The starting design was an antibody Fv, set against a bacterial thioredoxin-like fold domain-containing protein.

The target: MQIKVIGTGCDKCDKLYGNTQEALTELGIEAQLEKVEDLLEIVKLGVMTSPSLMIDGKLVVSGQVVSKDKIKKLLRP

The starting design: VH: EVQLVESGGGLVKPGGSLKLSCTASGFTLSNYETSWVRQTPEKRLEWVAFIDVYNNNKYYPDTVKGRFTISRDNAENTLYLQMSSLKSEDTAIYYCARNLQGDMDYWGLGTTLTVSS VL: DIQMTQSPSSLSASLGGRVTITCKASQDVDKLLAWYQHKPGKGPRLLIHYADKLQPGIPSRFSGSGSGRDYSFSISNLEPEDVATYYCLQTYDDYSFGAGTKLELK

Structure prediction before any mutation:
């Protein structure tokens, strides 16, 4: 499972990253969690909104922070 | 100049339907998350719909879920709110808003819906 | 649903004075809280985001603070154009507004 938190290093980007990390820890899921902050890489991903959350190549949160409980629901099959 | 102009409000009987429109100018609507928010007669603000840019994620509070549908027409640069099974509690001024990182930074002037028998 | 309890419901203050408005959330909203100004016949205006970050173009006499469940908003050096209703908004889980505070000048 590959997870990307996408954004240009804003406070809300850090919050989404932290919430995602907490959700993974609480579910006991091992995943490759990456914070993508480089503008060129963000443009290559085709993501124009910040912060955003991508799970296995699918953008599941666009342009906002969401709670760790909502992220837990997005991580469960 | 960034502008959002709501239209389509009016008087509807309970159980009726109405579609609100929000035309954007000065920016491309499809590049932003957008929301609908209403102000009740008691001057309370209530969020009623959200749509994202890429994945058609749409969010609603439980009070309107199943009755309201947000949508967007990119060719017309227009946001919509389709409302059905209207109740007297839906009487409000309806605003559309552009979202920036989750916050609503530009709003229209509103359009009024009255639901009354 | 996250409930936002905003206080006071109304207040009256003198030009050049200072007012403080509070919002208490029913659960931790993690600084995902904004403050809006609303005048009749206009759409709301975003003043502050992320609890304490001033929007571009907003005067520094507006300020916000808080964390967890408890948030405050202040206006110093009150001017006539500050007559409005003010709302807090949590954006942590969906969106919910405080009930609003009507500010009048004496």
């Amino acid at each position: 499972m590959q997870i990307k938190v996408i954004g240009t290093g804003c406070d809300k980007c850090d919050k989404l990253y932290g919430n995602t990390q907490e959700a993974l820890t609480e579910l006991g899921i091992e995943a490759q969690l990456e914070k993508v902050e480089d503008l060129l890489e963000i443009v290559k991903l085709g993501v124009m909104t910040s912060p955003s959350l991508m799970i296995d190549g699918k953008l599941v949160v666009s342009g906002q922070v969401v709670s760790k409980d909502k992220i837990k629901k997005l991580l469960r099959p | 100049e960034v502008q959002l102009v709501e239209s389509g409000g009016g008087l509807v009987k309970p159980g009726g339907s109405l579609k609100l429109s929000c035309t954007a100018s000065g920016f491309t609507l499809s590049n932003y998350e957008t929301s609908w928010v209403r102000q009740t007669p008691e001057k309370r603000l209530e969020w009623v719909a959200f749509i994202d840019v890429y994945n058609n994620n749409k969010y609603y509070p439980d009070t309107v879920k199943g009755r309201f549908t947000i949508s967007r027409d990119n060719a017309e640069n227009t946001l919509y709110l389709q409302m059905s099974s209207l109740k007297s509690e839906d009487t409000a001024i309806y605003y559309c808003a552009r979202n920036l990182q989750g916050d609503m930074d530009y709003w229209g002037l509103g359009t009024t819906l009255t639901v009354s028998s | 649903d996250i409930q936002m309890t905003q206080s006071p419901s109304s207040l009256s203050a003198s030009l050049g004075g200072r007012v403080t408005i509070t919002c208490k959330a029913s659960q931790d909203v993690d600084k995902l809280l904004a403050w809006y100004q609303h005048k009749p016949g206009k759409g709301p205006r975003l003043l502050i985001h992320y609890a304490d970050k001033l929007q571009p173009g907003i005067p520094s006499r507006f300020s916000g603070s808080g964390s967890g469940r408890d948030y405050s908003f202040s206006i110093s050096n009150l001017e006539p154009e500050d007559v409005a209703t003010y709302y807090c908004l949590q954006t942590y889980d969906d969106y919910s507004f405080g009930a609003g505070t009507k500010l009048e000048l004496k």

Numbering runs sequentially along each chain. Binder residues carry VH or VL, and all others are the target's. The structures and outcomes were computed, so each verdict came from a prediction rather than an experiment.

The VH loops lay along the target's strand from L59 to S62 and the neighboring loops, with VH E33 hydrogen bonded to S62 and VH G102 paired, backbone to backbone, with G63. Charged residues on the target's helices met partners of opposite sign: K12 with VH D103, D11 with VL K53, K15 with VL D30, and K70 with VL D93 and VL D94. This design was the first baseline, and each round was compared with the baseline of the time.

Round 1 combined VH D52E, VH Y54K and VL Y50F. VH D52 had rested against S62, VH Y54 had touched L59 and hydrogen bonded to the M48 backbone, and VL Y50 had lain against D11 and K12. The modelled interface improved, and all three substitutions entered the baseline. VH E52 touched V61 and S62 and hydrogen bonded to Q64 and the S62 backbone. VH K54 bonded to the G46 backbone, while VL F50 added K15 to its contacts. Glutamate's longer reach may have helped, but no substitution could be credited alone.

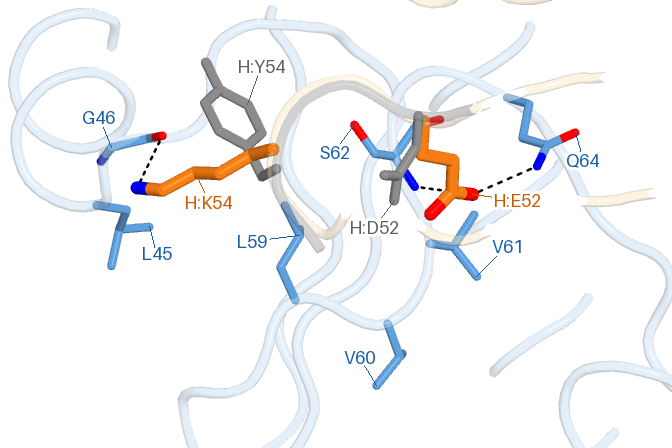
VH Y54K and VH D52E are shown near G46, V61, S62 and Q64, with old side chains gray, new ones orange and target residues blue. The close-ups each come from a single predicted structure, whose polar contacts are dashed; the description keeps to bonds found in a majority of the models.

Round 2 tried VH L100K, at a CDR-H3 position with no lasting hold on the target. The modelled interface was essentially unchanged, and the baseline stood. Lysine found no partner either, which probably explained why the added charge mattered so little.

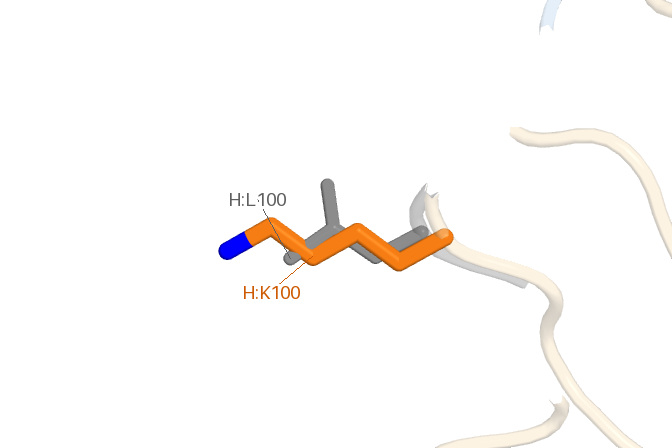
VH L100K is shown with no target residue near enough to draw.

In round 3, VH E33D shortened a CDR-H1 side chain that hydrogen bonded to both T49 and S62. The modelled interface deteriorated sharply, and the variant could not be placed reliably on the target. Aspartate keeps the charge but is one methylene shorter, so it probably fell short of those hydroxyl-bearing residues.

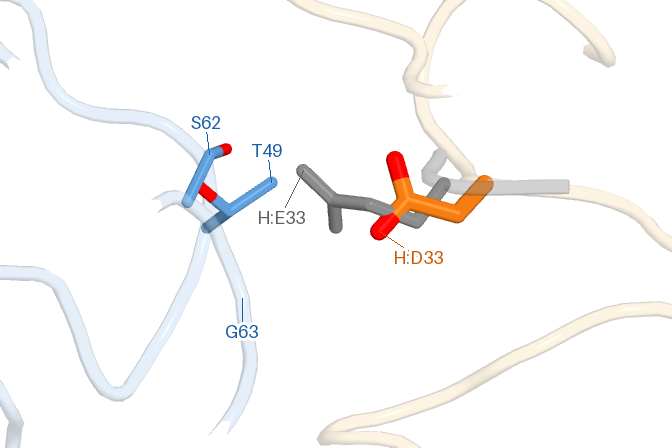
VH E33D is shown beside T49, S62 and G63.

Round 4 brought VH D105E, at a CDR-H3 position that made no consistent contact with the target. This improved the modelled interface, and the substitution was carried forward. The glutamate also stayed clear of the target, so contacts did not explain the gain. An indirect effect on the loop's shape was one possibility.

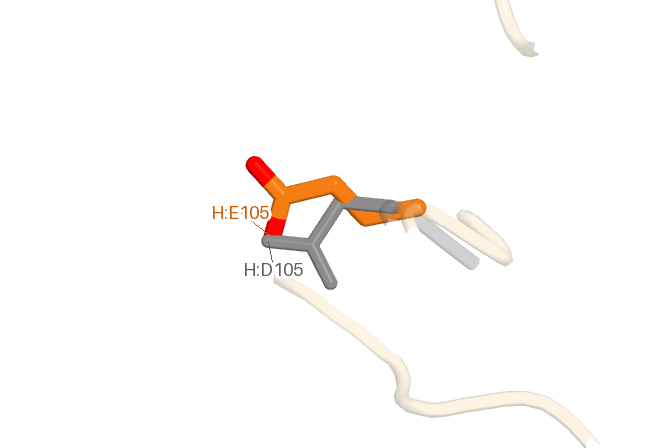
VH D105E is shown with no target residue in drawing range.

Round 5 tested VL D94Y, replacing a CDR-L3 aspartate that formed a salt bridge with K70. A large deterioration of the modelled interface followed. Tyrosine only grazed K70, and other contacts vanished too: VH V53 with T49, VH N57 with the V60 backbone, and VL Y95 with Q64. The salt bridge may have helped hold the whole Fv in position.

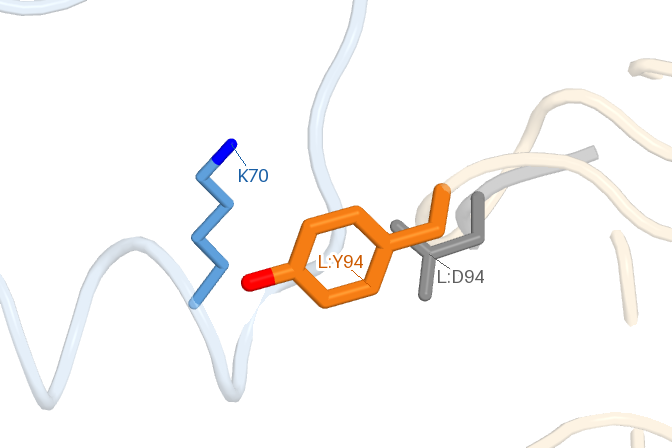
VL D94Y is shown next to K70.

Round 6 joined VH E33R, VH N57D and VL D30Q. The original residues had, respectively, hydrogen bonded to T49 and S62, hydrogen bonded to the V60 backbone, and paired with K15. Together the substitutions made the modelled interface deteriorate badly, leaving no trustworthy pose. Reversing the charge at VH 33 was a plausible cause, given that position's sensitivity. However, VH N57D also removed a side-chain hydrogen bond donor and VL D30Q removed the charge facing K15, so the blame could not be assigned.

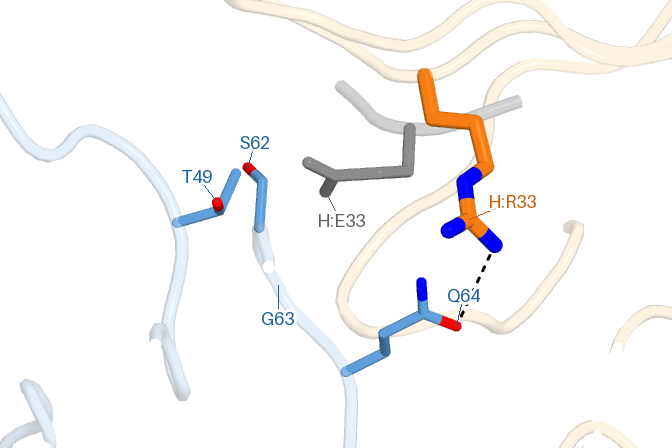
VH E33R is shown among T49, S62, G63 and Q64.

Round 7 made VH E52Y, VL K53W and VL D94P. VH E52 had been hydrogen bonding to S62 and Q64, while VL K53 and VL D94 held salt bridges to D11 and K70. The modelled interface deteriorated severely, and no dependable placement emerged. Each substitution took away a charged group with a partner on the target, and proline may also have constrained CDR-L3. Their separate effects remained unknown.

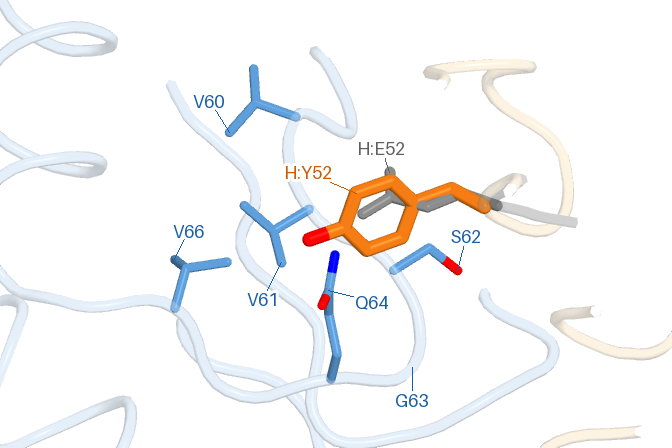
VH E52Y, laid onto the baseline's pose, is shown near V61, S62 and Q64.

Round 8 turned to VH N31F, where a CDR-H1 asparagine leaned on M48. The modelled interface held about level, and the substitution was not kept. Phenylalanine leaned on the same methionine. An aromatic ring can suit that side chain, but here it gained no new partner, perhaps because it lay at the edge of the site.

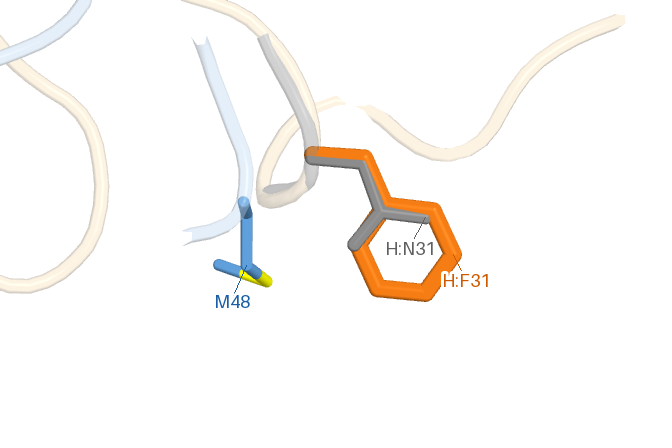
VH N31F is shown beside M48.

Round 9 introduced VL L32R, replacing a CDR-L1 leucine that nestled against K12 and V65. The result was a steep deterioration of the modelled interface, with no credible pose. Leucine suits both a valine and the hydrocarbon stem of a lysine. A long, charged arginine probably fitted that greasy patch poorly, and it may also have been repelled by K12.

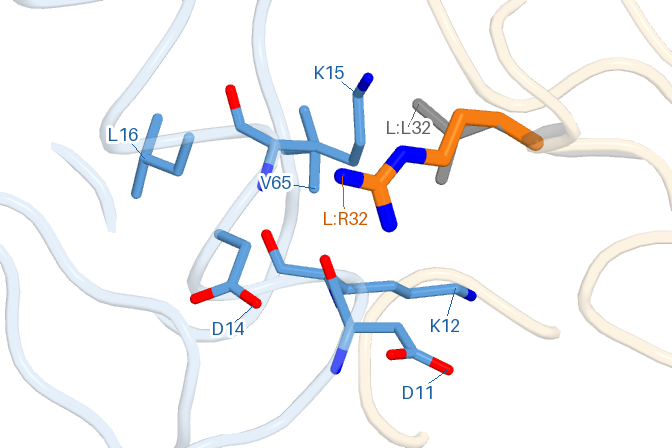
VL L32R, laid onto the baseline's pose, is shown near K12, K15 and V65.

Round 10 grouped VH F50M, VH Q101F and VL Y92A. VH F50 had lain against Q64, VH Q101 had touched P51 and bonded to K12 through its own backbone, and VL Y92 had rested on S67. The modelled interface deteriorated greatly, and the variant's position became uncertain. Removing aromatic rings in two places and adding one in another may have spoiled the fit, though no single cause was isolated.

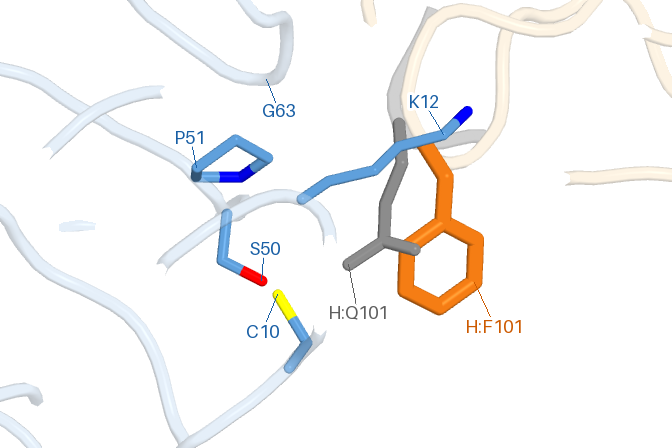
VH Q101F, laid onto the baseline's pose, is shown near K12, S50 and P51.

Round 11 returned to the leucine against K12 and V65, this time with VL L32W. The modelled interface deteriorated markedly, without a reliable pose. Tryptophan is hydrophobic but much larger than leucine, which suggested that size mattered here as well as greasiness.

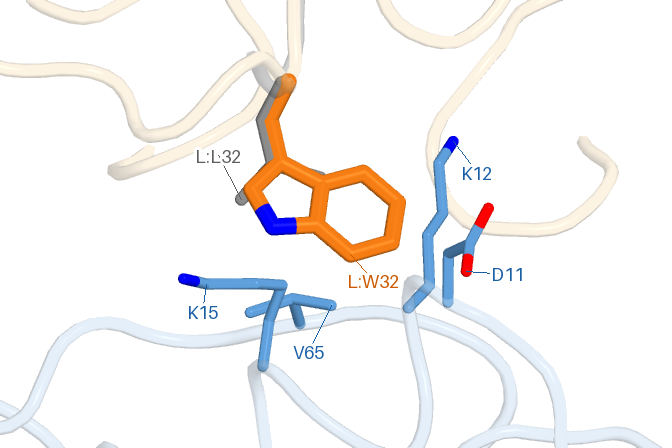
VL L32W, laid onto the baseline's pose, is shown near D11, K12, K15 and V65.

Round 12 tested VH E52W alone, at the glutamate that touched V61 and hydrogen bonded to S62 and Q64. It caused a major deterioration of the modelled interface, and the Fv found no settled position. The indole ring cannot accept hydrogen bonds as a carboxylate does, and it was probably too bulky beside the strand.

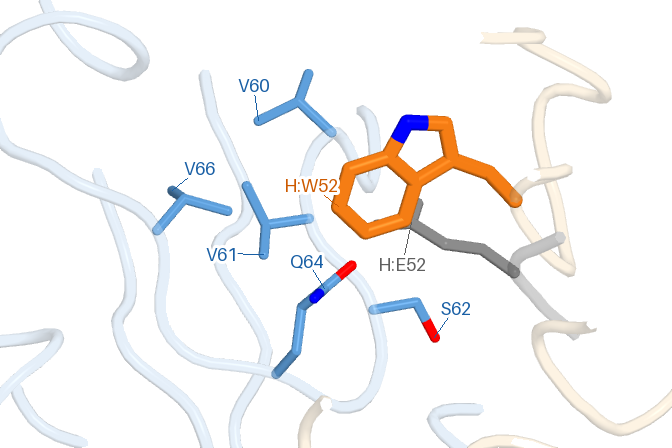
VH E52W is shown near V60, V61, S62 and Q64.

Round 13 combined VH E52I, VH Q101V and VL D94S. The old residues had engaged V61, S62 and Q64 from VH 52, K12 and P51 from VH 101, and K70 from VL 94. The modelled interface deteriorated heavily, with no convincing placement. Losing the carboxylates at VH 52 and VL 94 fitted the earlier results there, but the contribution of VH Q101V could not be separated.

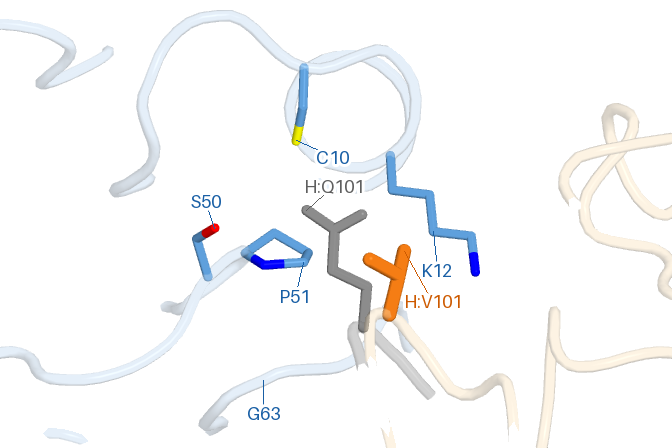
VH Q101V, laid onto the baseline's pose, is shown near K12, S50 and P51.

In round 14, VL D93W replaced an aspartate that touched S67 and formed a salt bridge with K70. The modelled interface deteriorated, though less than with VL D94Y. Tryptophan spread over D69, K70 and K73, but VH V53 lost T49, VL L32 lost K12, and VL Y95 lost its hydrogen bond to Q64. The new packing apparently did not repay the missing charge pair and the disturbance elsewhere.

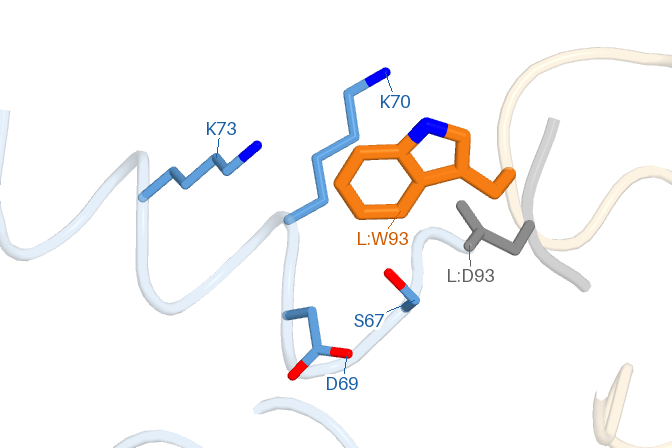
VL D93W is shown with S67, D69, K70 and K73.

Round 15 tried VL L32E, again at the leucine that lay against K12 and V65. The modelled interface deteriorated drastically, and no pose could be trusted. Glutamate might have paired with a nearby lysine, yet it fared like arginine and tryptophan. Taken together, these variants suggested a need for a nonpolar side chain of moderate size.

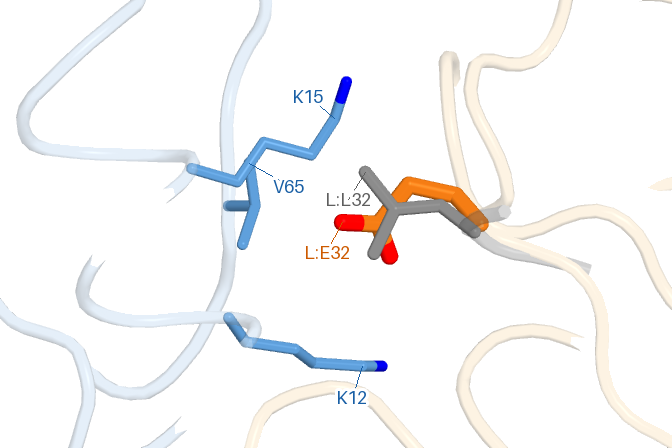
VL L32E is shown beside K12, K15 and V65.

Round 16 made VL Y92R, replacing the CDR-L3 tyrosine that rested on S67. The modelled interface improved greatly, and this variant became the baseline. Arginine itself only brushed V65, V66 and S67, but VH E33 gained contact with G63 and VH Y59 with K70. The Fv may have settled more closely once the ring gave way to a flexible side chain, although arginine's own contacts did not explain so large a gain.

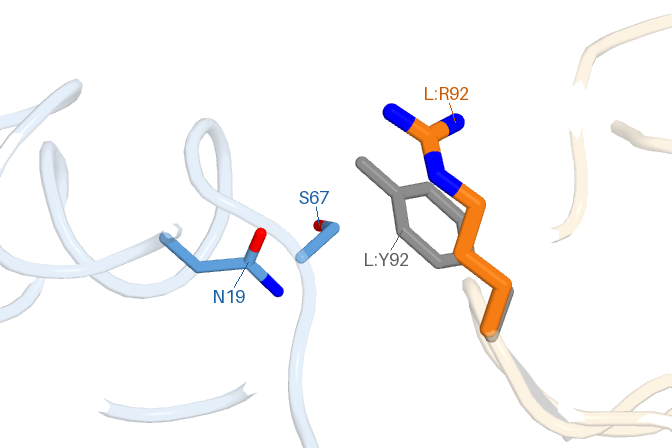
VL Y92R is shown near N19 and S67.

The best design overall carried VH D52E, VH Y54K, VH D105E, VL Y50F and VL Y92R. Its modelled interface was much improved over the start and was predicted with confidence.

Its sequence: VH: EVQLVESGGGLVKPGGSLKLSCTASGFTLSNYETSWVRQTPEKRLEWVAFIEVKNNNKYYPDTVKGRFTISRDNAENTLYLQMSSLKSEDTAIYYCARNLQGDMEYWGLGTTLTVSS VL: DIQMTQSPSSLSASLGGRVTITCKASQDVDKLLAWYQHKPGKGPRLLIHFADKLQPGIPSRFSGSGSGRDYSFSISNLEPEDVATYYCLQTRDDYSFGAGTKLELK

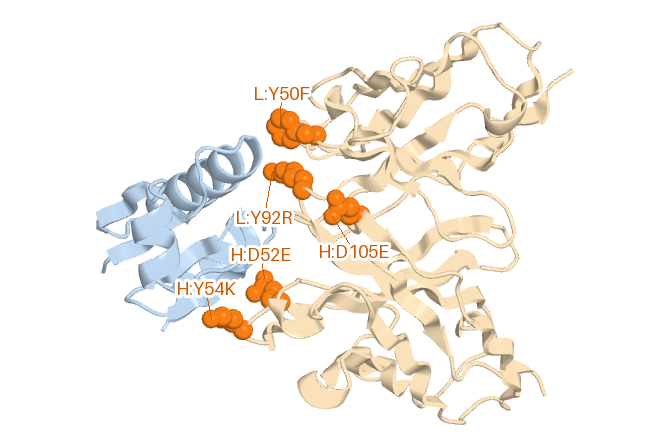
The whole final complex is shown with the target pale blue, the binder pale orange and the side chains that differ from the start as orange spheres.

For this target, the predictions favored glutamates at VH 33 and VH 52, able to reach the hydrogen bonding groups of T49, S62 and Q64. They favored leucine at VL 32 against K12 and V65, and aspartates facing K70 at VL 93 and especially VL 94. Arginine was preferred to tyrosine at VL 92, and glutamate to aspartate at VH 105, both for reasons that seemed indirect.

The best model also kept salt bridges from VH D103 to K12, VL D30 to K15 and VL K53 to D11, along with hydrogen bonds to the target's backbone from CDR-H2 and VH G102, though none was tested alone. VH 31 and VH 100 each tolerated the one substitution tried. What the predictions argued against was shortening VH E33, putting charge or bulk at VL 32, and trading the carboxylates at VH 52, VL 93 or VL 94 for large aromatic rings.